# Designing a nanobody against a Clostridiaceae DUF4312 family protein

How can a nanobody's loops cover a surface where oily side chains lie among polar and charged ones? Burying the former is usually favorable, while the latter need partners to replace lost water. The helices and strands of our target, a DUF4312 family protein from Clostridiaceae, pose this problem.

Target sequence: MNEELLKEKTLSLTISSEGKTMEELYNSILLKLRKEVYAKAGGYLIQMVPLSFVVKDYHTEEKIEKFLLLFLPKKRVKYFLTAEITVKVKILNSIR

Starting nanobody: DVQLVESGGGLVNPGGSLRLSCAASGRTFRLFSMGWFRQAPGKEREFVVAISWNGSTDDAVSLEGRFTISRDNAKNTVYLQINSLRPEDTAVYYCASAFLFPGQRFNDNVDPAYWGQGTLVTVSS

All structures are computed, and each substitution's effect is inferred from the predicted interface rather than measured. Numbering is sequential along each chain, not by an antibody scheme. Every substitution is in the nanobody, and each mutant is built from and compared with the baseline, the best design so far.

## Mutant 1: lysine in place of Phe99

Phe99, in the CDR3 loop, rests against target Tyr26 and Phe53. Can lysine serve here?

Prediction: The effect is negative, and no reliable complex emerges. Lysine probably suits these aromatic neighbors poorly because its charge is costly to bury.

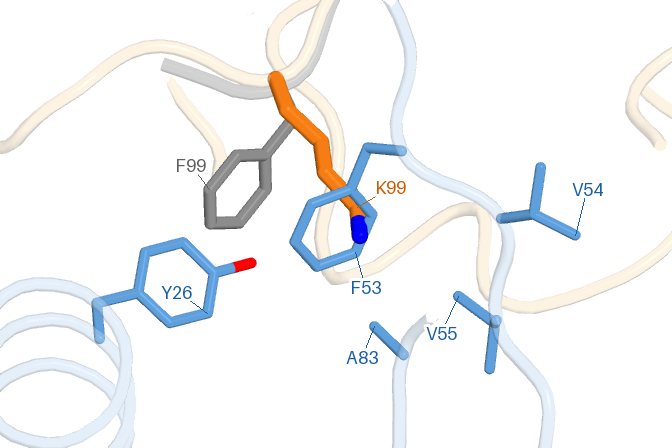
Lysine (orange) in place of Phe99 (gray), overlaid on the baseline pose, with target residues (blue) including Tyr26 and Phe53. These views use one predicted model apiece and draw its polar contacts as dashes; only those that persist from model to model count as bonds in the text.

## Mutant 2: isoleucine in place of Leu100, histidine in place of Phe101

Leu100 grazes target Tyr26, while Phe101 meets target Leu30, Leu33 and Pro50. What follows from changing both?

Prediction: The calculation disfavors the pair and leaves the docking uncertain. Histidine may be too polar for this patch, though neither substitution is isolated here.

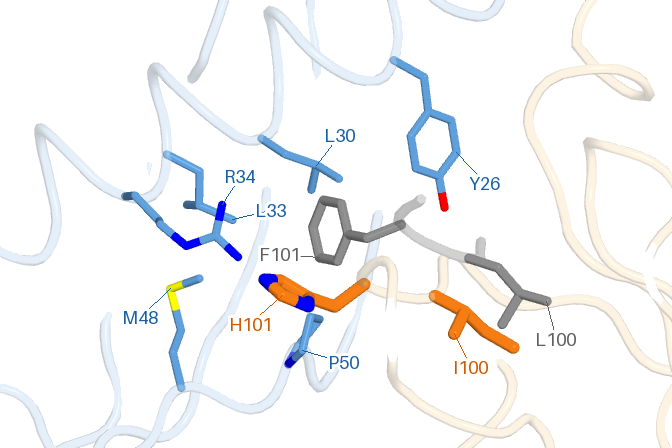
Ile100 and His101, with target residues including Tyr26, Leu30, Leu33 and Pro50.

## Mutant 3: glutamine in place of Arg27, proline in place of Asp111

Arg27, in CDR1, brushes target Tyr58, and Asp111, in CDR3, has no consistent partner. Does removing their charges matter?

Prediction: The effect is positive, and both substitutions enter the baseline. Gln27 lies against target Tyr58, and Pro111 skims target Pro50. Nanobody Leu31 and Phe99 gain contacts with target Leu25 and Ile29, respectively. Less charge or a stiffer loop could explain the closer fit.

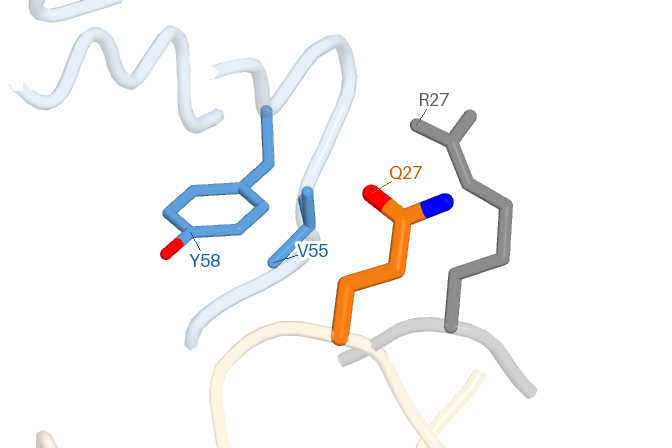
Glutamine in place of Arg27, with target Val55 and Tyr58.

## Mutant 4: asparagine in place of Arg30, tryptophan in place of Gln104

Arg30, in CDR1, contacts target Met22, and Gln104, in CDR3, hydrogen-bonds to the backbone of target Met48. How does this exchange fare?

Prediction: It is disfavored. The nanobody shifts, with Trp104 covering target Leu30 and Pro50 and Asn30 just reaching target Tyr26 and Tyr58. Leu31's backbone gains a hydrogen bond to target Tyr26, but Gln27's packing and the recently gained Leu31 and Phe99 contacts disappear. With Gln104's bond also gone, losses may outweigh gains.

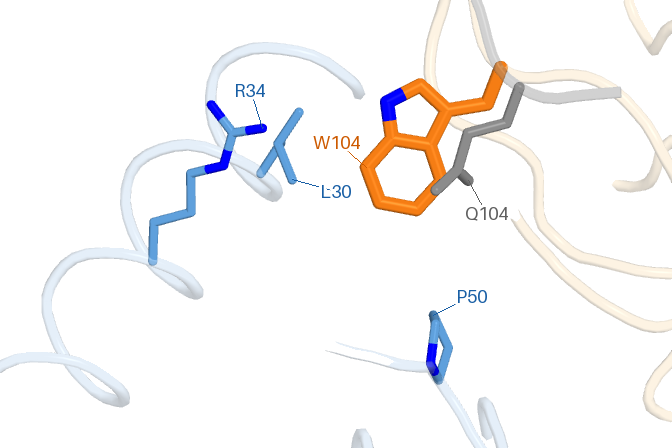
Tryptophan in place of Gln104, the baseline overlaid on the new pose, with target Leu30, Arg34 and Pro50.

## Mutant 5: asparagine in place of Arg30, glutamine in place of Phe32, tryptophan in place of Gln104, aspartate in place of Asn109

Arg30 and Gln104 still engage target Met22 and Met48. Phe32, in CDR1, touches target Phe53, while Asn109, in CDR3, lacks a regular partner. What happens when all four change?

Prediction: The calculation favors this set, which becomes the baseline. In a shifted pose, Asn30 hydrogen-bonds to target Tyr58, and Leu31's backbone to target Tyr26. Trp104 covers target Leu30 and Pro50, Asp109 grazes that proline, and Gln32 makes no lasting contact. Only Gln32 and Asp109 distinguish this from mutant 4, so one or both tip the balance, perhaps by accommodating the shift.

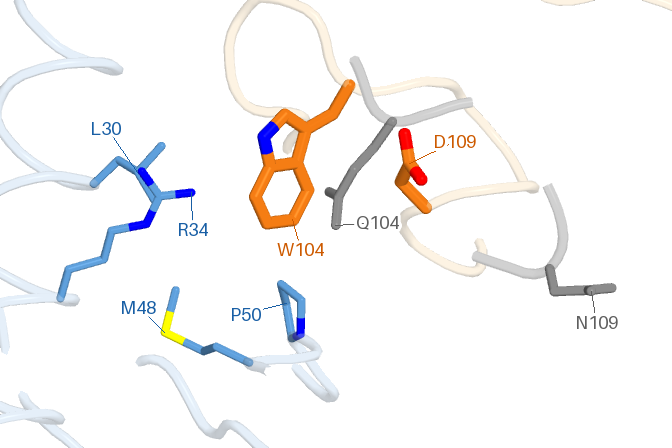
Trp104 and Asp109, the previous baseline overlaid on the new pose, with target Leu30, Arg34, Met48 and Pro50.

## Mutant 6: phenylalanine in place of Leu100, serine in place of Phe101

Leu100 skims target Tyr26, and Phe101 now sits among target Tyr26, Ile29, Leu30 and Phe53. Can the ring move one position earlier?

Prediction: The effect is strongly negative, with no dependable pose. Small, polar serine probably leaves a hydrophobic gap that Phe100 cannot fill.

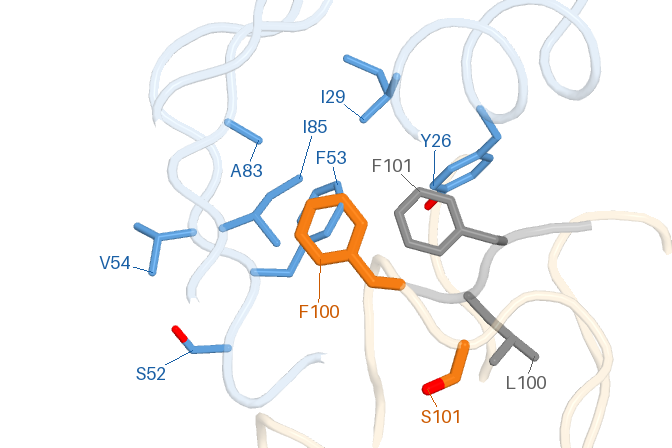
Phe100 and Ser101 overlaid on the baseline pose, with target residues including Tyr26, Ile29 and Phe53.

## Mutant 7: proline in place of Leu31, leucine in place of Trp53, aspartate in place of both Phe99 and Phe101

All four original residues contact target Tyr26. Leu31 and Trp53 also meet target Met22, and both phenylalanines meet target Phe53. How does the site respond?

Prediction: The mutant is heavily disfavored and cannot be placed reliably. Burying two carboxylates is a likely cost, although the proline or the lost tryptophan could contribute.

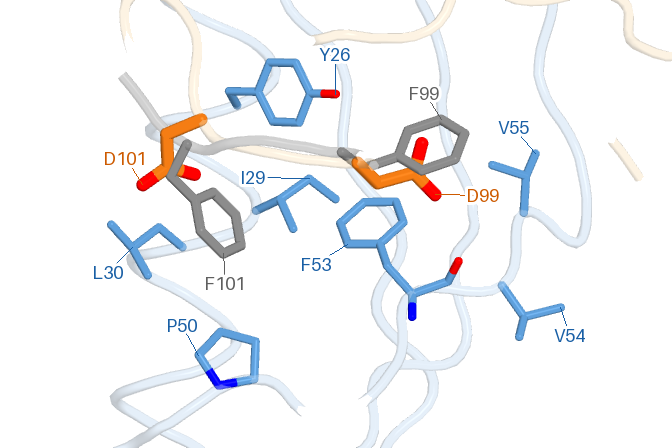
Asp99 and Asp101 overlaid on the baseline pose, with target residues including Tyr26, Leu30 and Phe53.

## Mutant 8: leucine in place of Phe99, tyrosine in place of Phe101

Together these phenylalanines cover target Tyr26, Ile29, Leu30, Phe53 and Val55. Will chemically similar residues do?

Prediction: The calculation strongly disfavors them and finds no convincing arrangement. Leucine lacks the flat ring and tyrosine adds a hydroxyl, so either could upset a close fit.

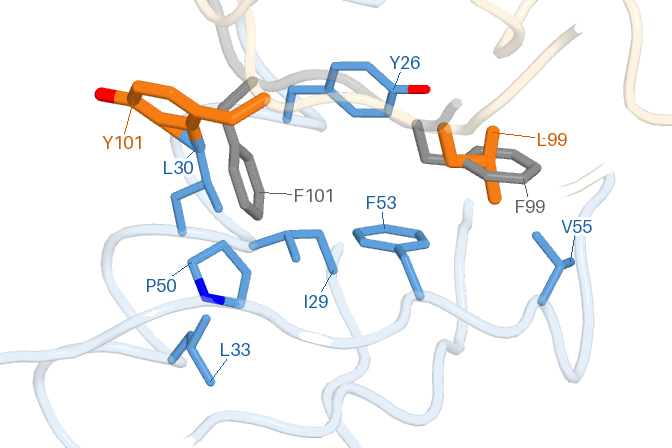
Leu99 and Tyr101, with target residues including Tyr26, Ile29, Phe53 and Val55.

## Mutant 9: aspartate in place of Asn30, arginine in place of Leu31, glutamate in place of Pro102, arginine in place of Tyr114

Asn30 hydrogen-bonds to target Tyr58, and Leu31 contacts target Met22, Tyr26 and Tyr58. In CDR3, Pro102 meets target Glu23 and Tyr26, while Tyr114 brushes target Phe53 and Val54. What do charges do here?

Prediction: Their effect is large and negative, leaving the pose unresolved. Arg31 may bury a charge, and Glu102 may repel target Glu23, but no single cause is established.

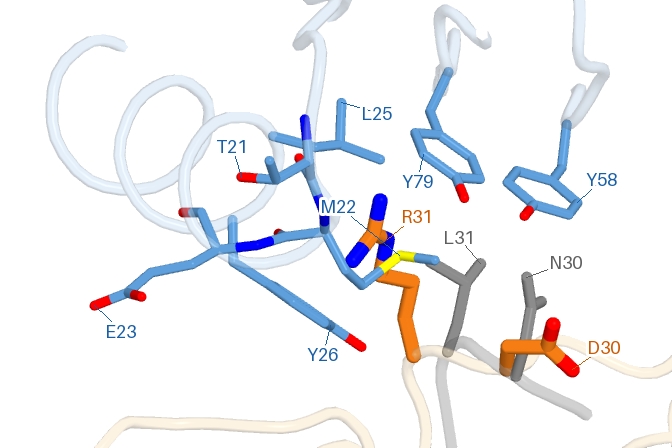
Asp30 and Arg31 overlaid on the baseline pose, with target residues including Met22, Tyr26 and Tyr58.

## Mutant 10: histidine in place of Thr28, glutamine in place of Leu100

Thr28, in CDR1, lies against target Val55 and Tyr58, while Leu100 just reaches target Tyr26. What does this pair do?

Prediction: It is strongly disfavored, and no trustworthy complex results. Histidine may crowd the target strand, or glutamine may unsettle CDR3.

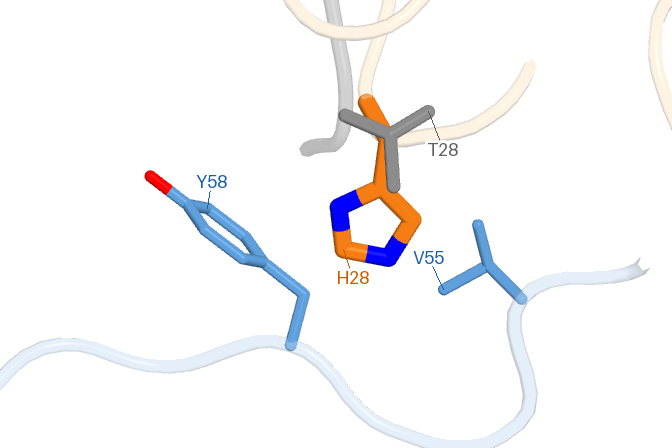
Histidine in place of Thr28, with target Val55 and Tyr58.

## Mutant 11: valine in place of Trp53

Trp53, in CDR2, spans target Met22, Glu23 and Tyr26. How does a smaller hydrophobic residue compare?

Prediction: The effect is negative. Valine keeps target Met22 and Tyr26 but loses Glu23, while contacts elsewhere rearrange. The broad indole ring probably covers this helix more fully.

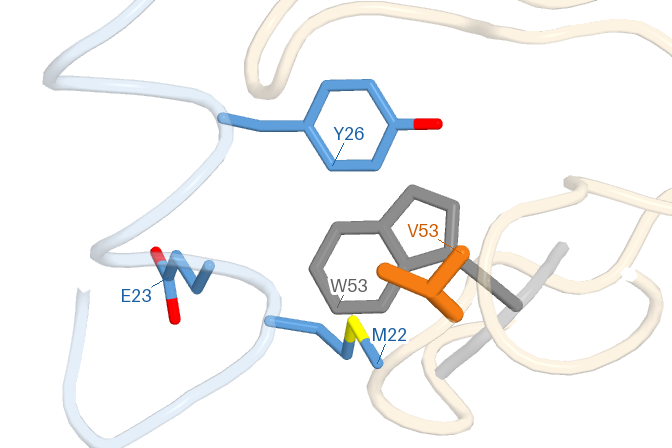
Valine in place of Trp53, with target Met22, Glu23 and Tyr26.

## Mutant 12: isoleucine in place of Leu100

Leu100 touches target Tyr26 only lightly. Does its branching matter?

Prediction: The effect is about neutral, and the baseline keeps leucine. Isoleucine, similar in size and chemistry, makes the same glancing contact, though Trp104 loses target Leu30. This points to histidine as the problem in mutant 2, albeit on a different baseline.

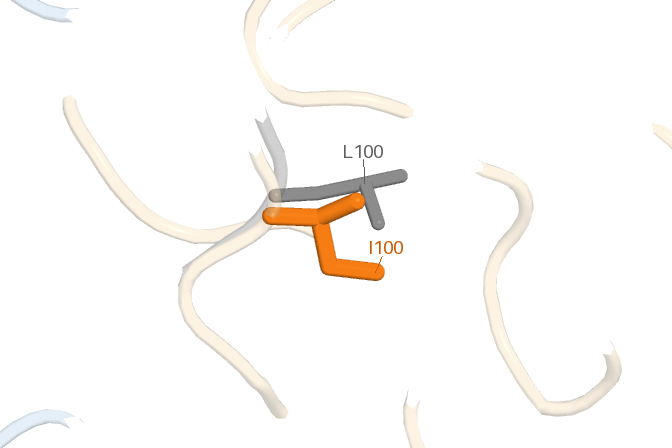
Isoleucine in place of Leu100, with no target residue close enough to draw.

## Mutant 13: arginine in place of Pro112

Pro112, in CDR3, makes no sustained contact with the target. Does a substitution here register?

Prediction: Arginine is favored by the calculation and joins the baseline. It has no regular target partner either, but neighboring Pro111 settles against target Pro50, while Thr28 loses target Val55. Direct contacts do not explain the gain; removing proline may let the loop adjust.

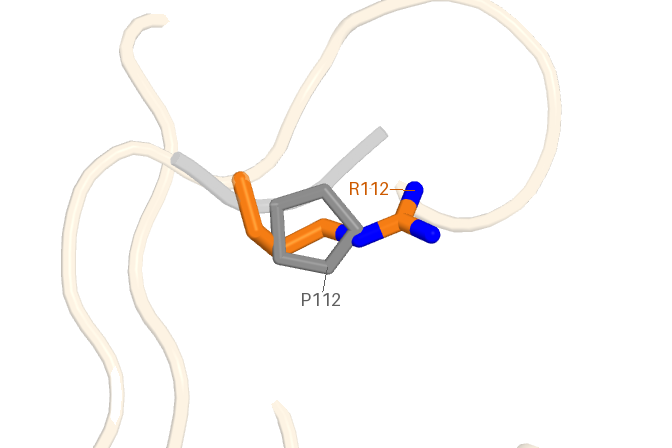
Arginine in place of Pro112, with no target residue within drawing range.

## Mutant 14: alanine in place of Leu100

Leu100 still only grazes target Tyr26. Is a methyl side chain enough?

Prediction: The effect is strongly negative, and the docking becomes uncertain. So light a contact cannot readily explain this; leucine's bulk may support the loop between Phe99 and Phe101.

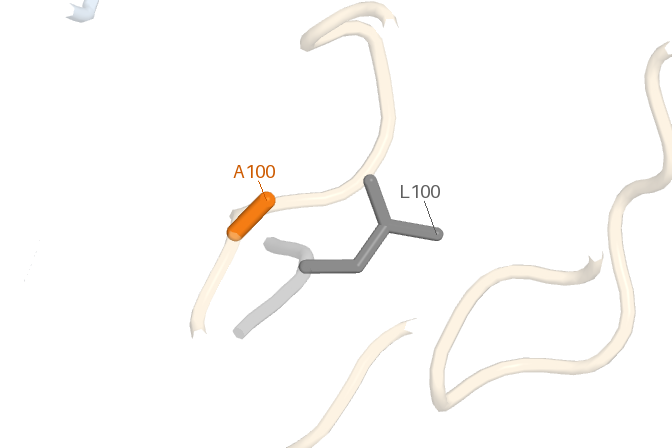
Alanine in place of Leu100, with no target residue near enough to show.

## Mutant 15: arginine in place of Leu100

What if a long, charged side chain takes over leucine's slight contact with target Tyr26?

Prediction: The calculation strongly disfavors it. Arg100 still brushes that tyrosine, but Phe99, Pro102 and Pro111 lose contact with target Tyr26, Glu23 and Pro50, respectively. Taken with isoleucine and alanine, this suggests that the loop's shape depends on a medium-sized hydrophobic residue here.

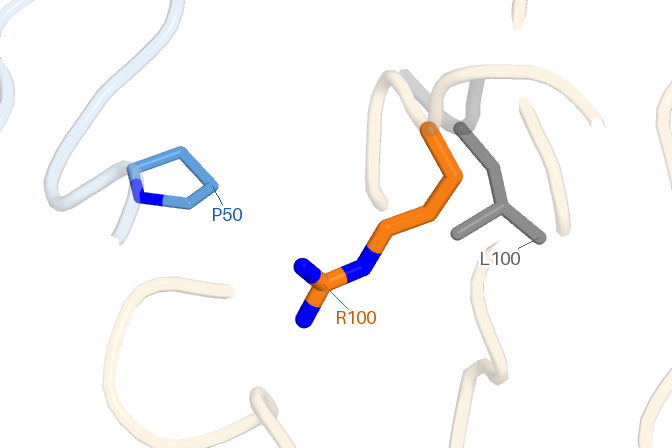
Arginine in place of Leu100, with target Pro50.

## Mutant 16: asparagine in place of Leu31, methionine in place of Phe99

Leu31 meets target Met22 and Tyr58, and its backbone bonds to target Tyr26. Phe99 covers target Tyr26, Phe53 and Val55. How do an amide and a thioether compare?

Prediction: They have a large negative effect, with no credible pose. Asparagine's polarity or methionine's flexibility could weaken the modelled packing.

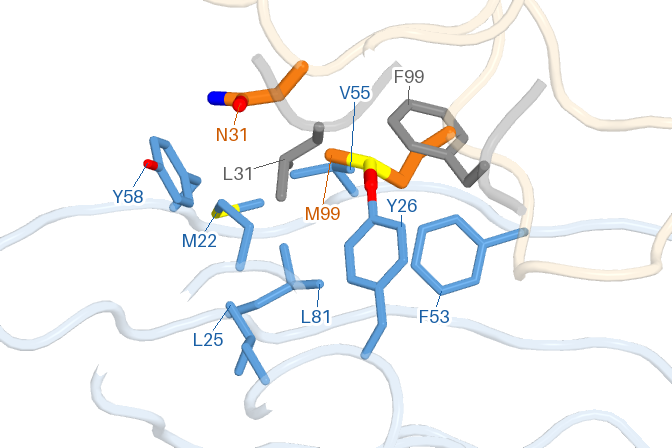
Asn31 and Met99, with target residues including Met22, Tyr26, Phe53 and Tyr58.

## Mutant 17: methionine in place of both Gln27 and Trp53, leucine in place of Pro102, tryptophan in place of Pro111

Gln27 skims target Tyr58. Trp53 and Pro102 share target Glu23 and Tyr26, and Pro111 rests on target Pro50 and Leu51. Does this hydrophobic set suit the surface?

Prediction: It is heavily disfavored, and its placement is unclear. Losing two rigid prolines or the indole ring may be responsible.

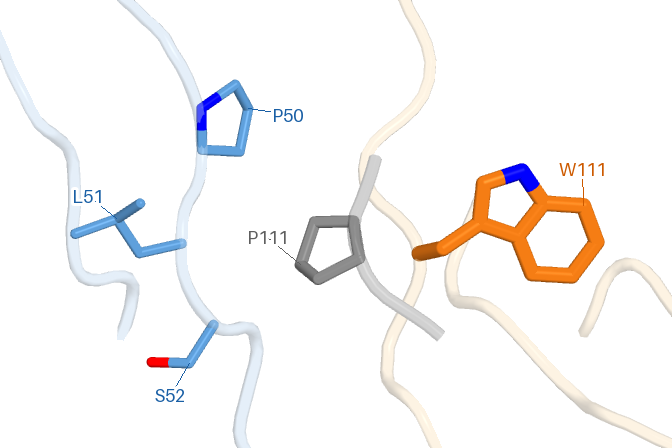
Tryptophan in place of Pro111, overlaid on the baseline pose, with target Pro50, Leu51 and Ser52.

## Mutant 18: leucine in place of both Thr28 and Val110

Thr28 contacts target Tyr58, while Val110, in CDR3, has no consistent partner. What does extra bulk bring?

Prediction: The effect is strongly negative. Leu28 reaches target Val55 as well as Tyr58, and Leu110 stays unengaged, but Asn30 loses its hydrogen bond to that tyrosine. This loss may outweigh the added packing, though either substitution could be responsible.

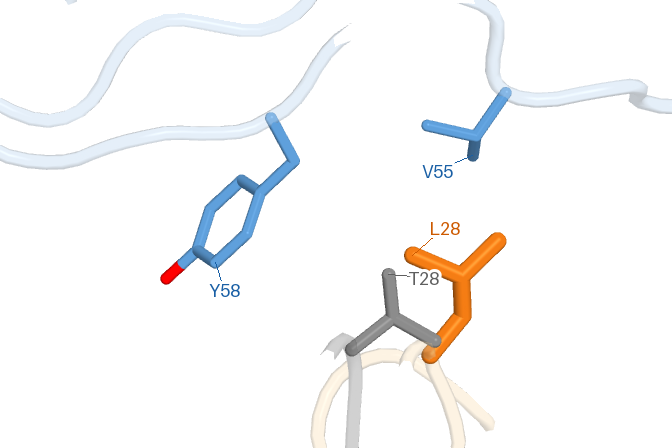
Leucine in place of Thr28, with target Val55 and Tyr58.

## The resulting design

Mutant 13 is the best overall, carrying Gln27, Asn30, Gln32, Trp104, Asp109, Pro111 and Arg112. The calculation strongly favors it over the starting nanobody, with moderate confidence in its predicted interface.

Final sequence: DVQLVESGGGLVNPGGSLRLSCAASGQTFNLQSMGWFRQAPGKEREFVVAISWNGSTDDAVSLEGRFTISRDNAKNTVYLQINSLRPEDTAVYYCASAFLFPGWRFNDDVPRAYWGQGTLVTVSS

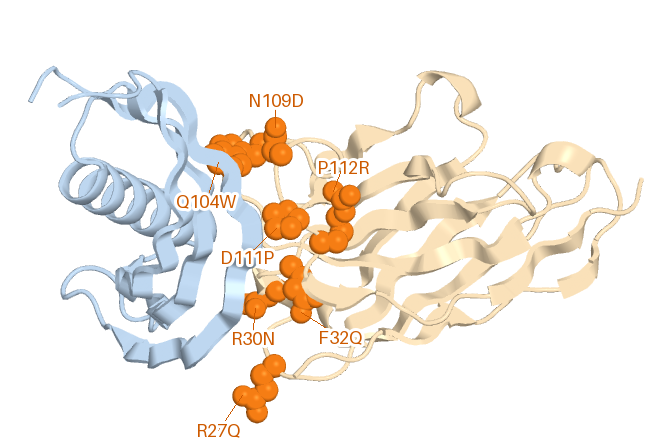
The final complex, with the target pale blue, the nanobody pale orange and substituted side chains as orange spheres.

## What this target wants from a binder

The predictions favor a hydrophobic cluster around target Tyr26: nanobody phenylalanines at 99 and 101, a broad tryptophan at 53, leucine at 31 and proline at 102. Single substitutions support Phe99 and Trp53, while evidence for the others comes from contacts and combined changes.

At one edge, the favored design sets small, polar Thr28 and hydrogen-bonding Asn30 against target Tyr58. At the other, the rings of Trp104 and Pro111 meet target Pro50. Asn30 and Trp104 are favored only in the combination that includes Gln32 and Asp109. Behind the interface, the calculation prefers leucine or isoleucine at 100, and arginine over proline at 112.

The predictions argue against putting charged or polar residues into the cluster, shrinking its aromatic side chains, or assuming that a residue with little target contact is free to change.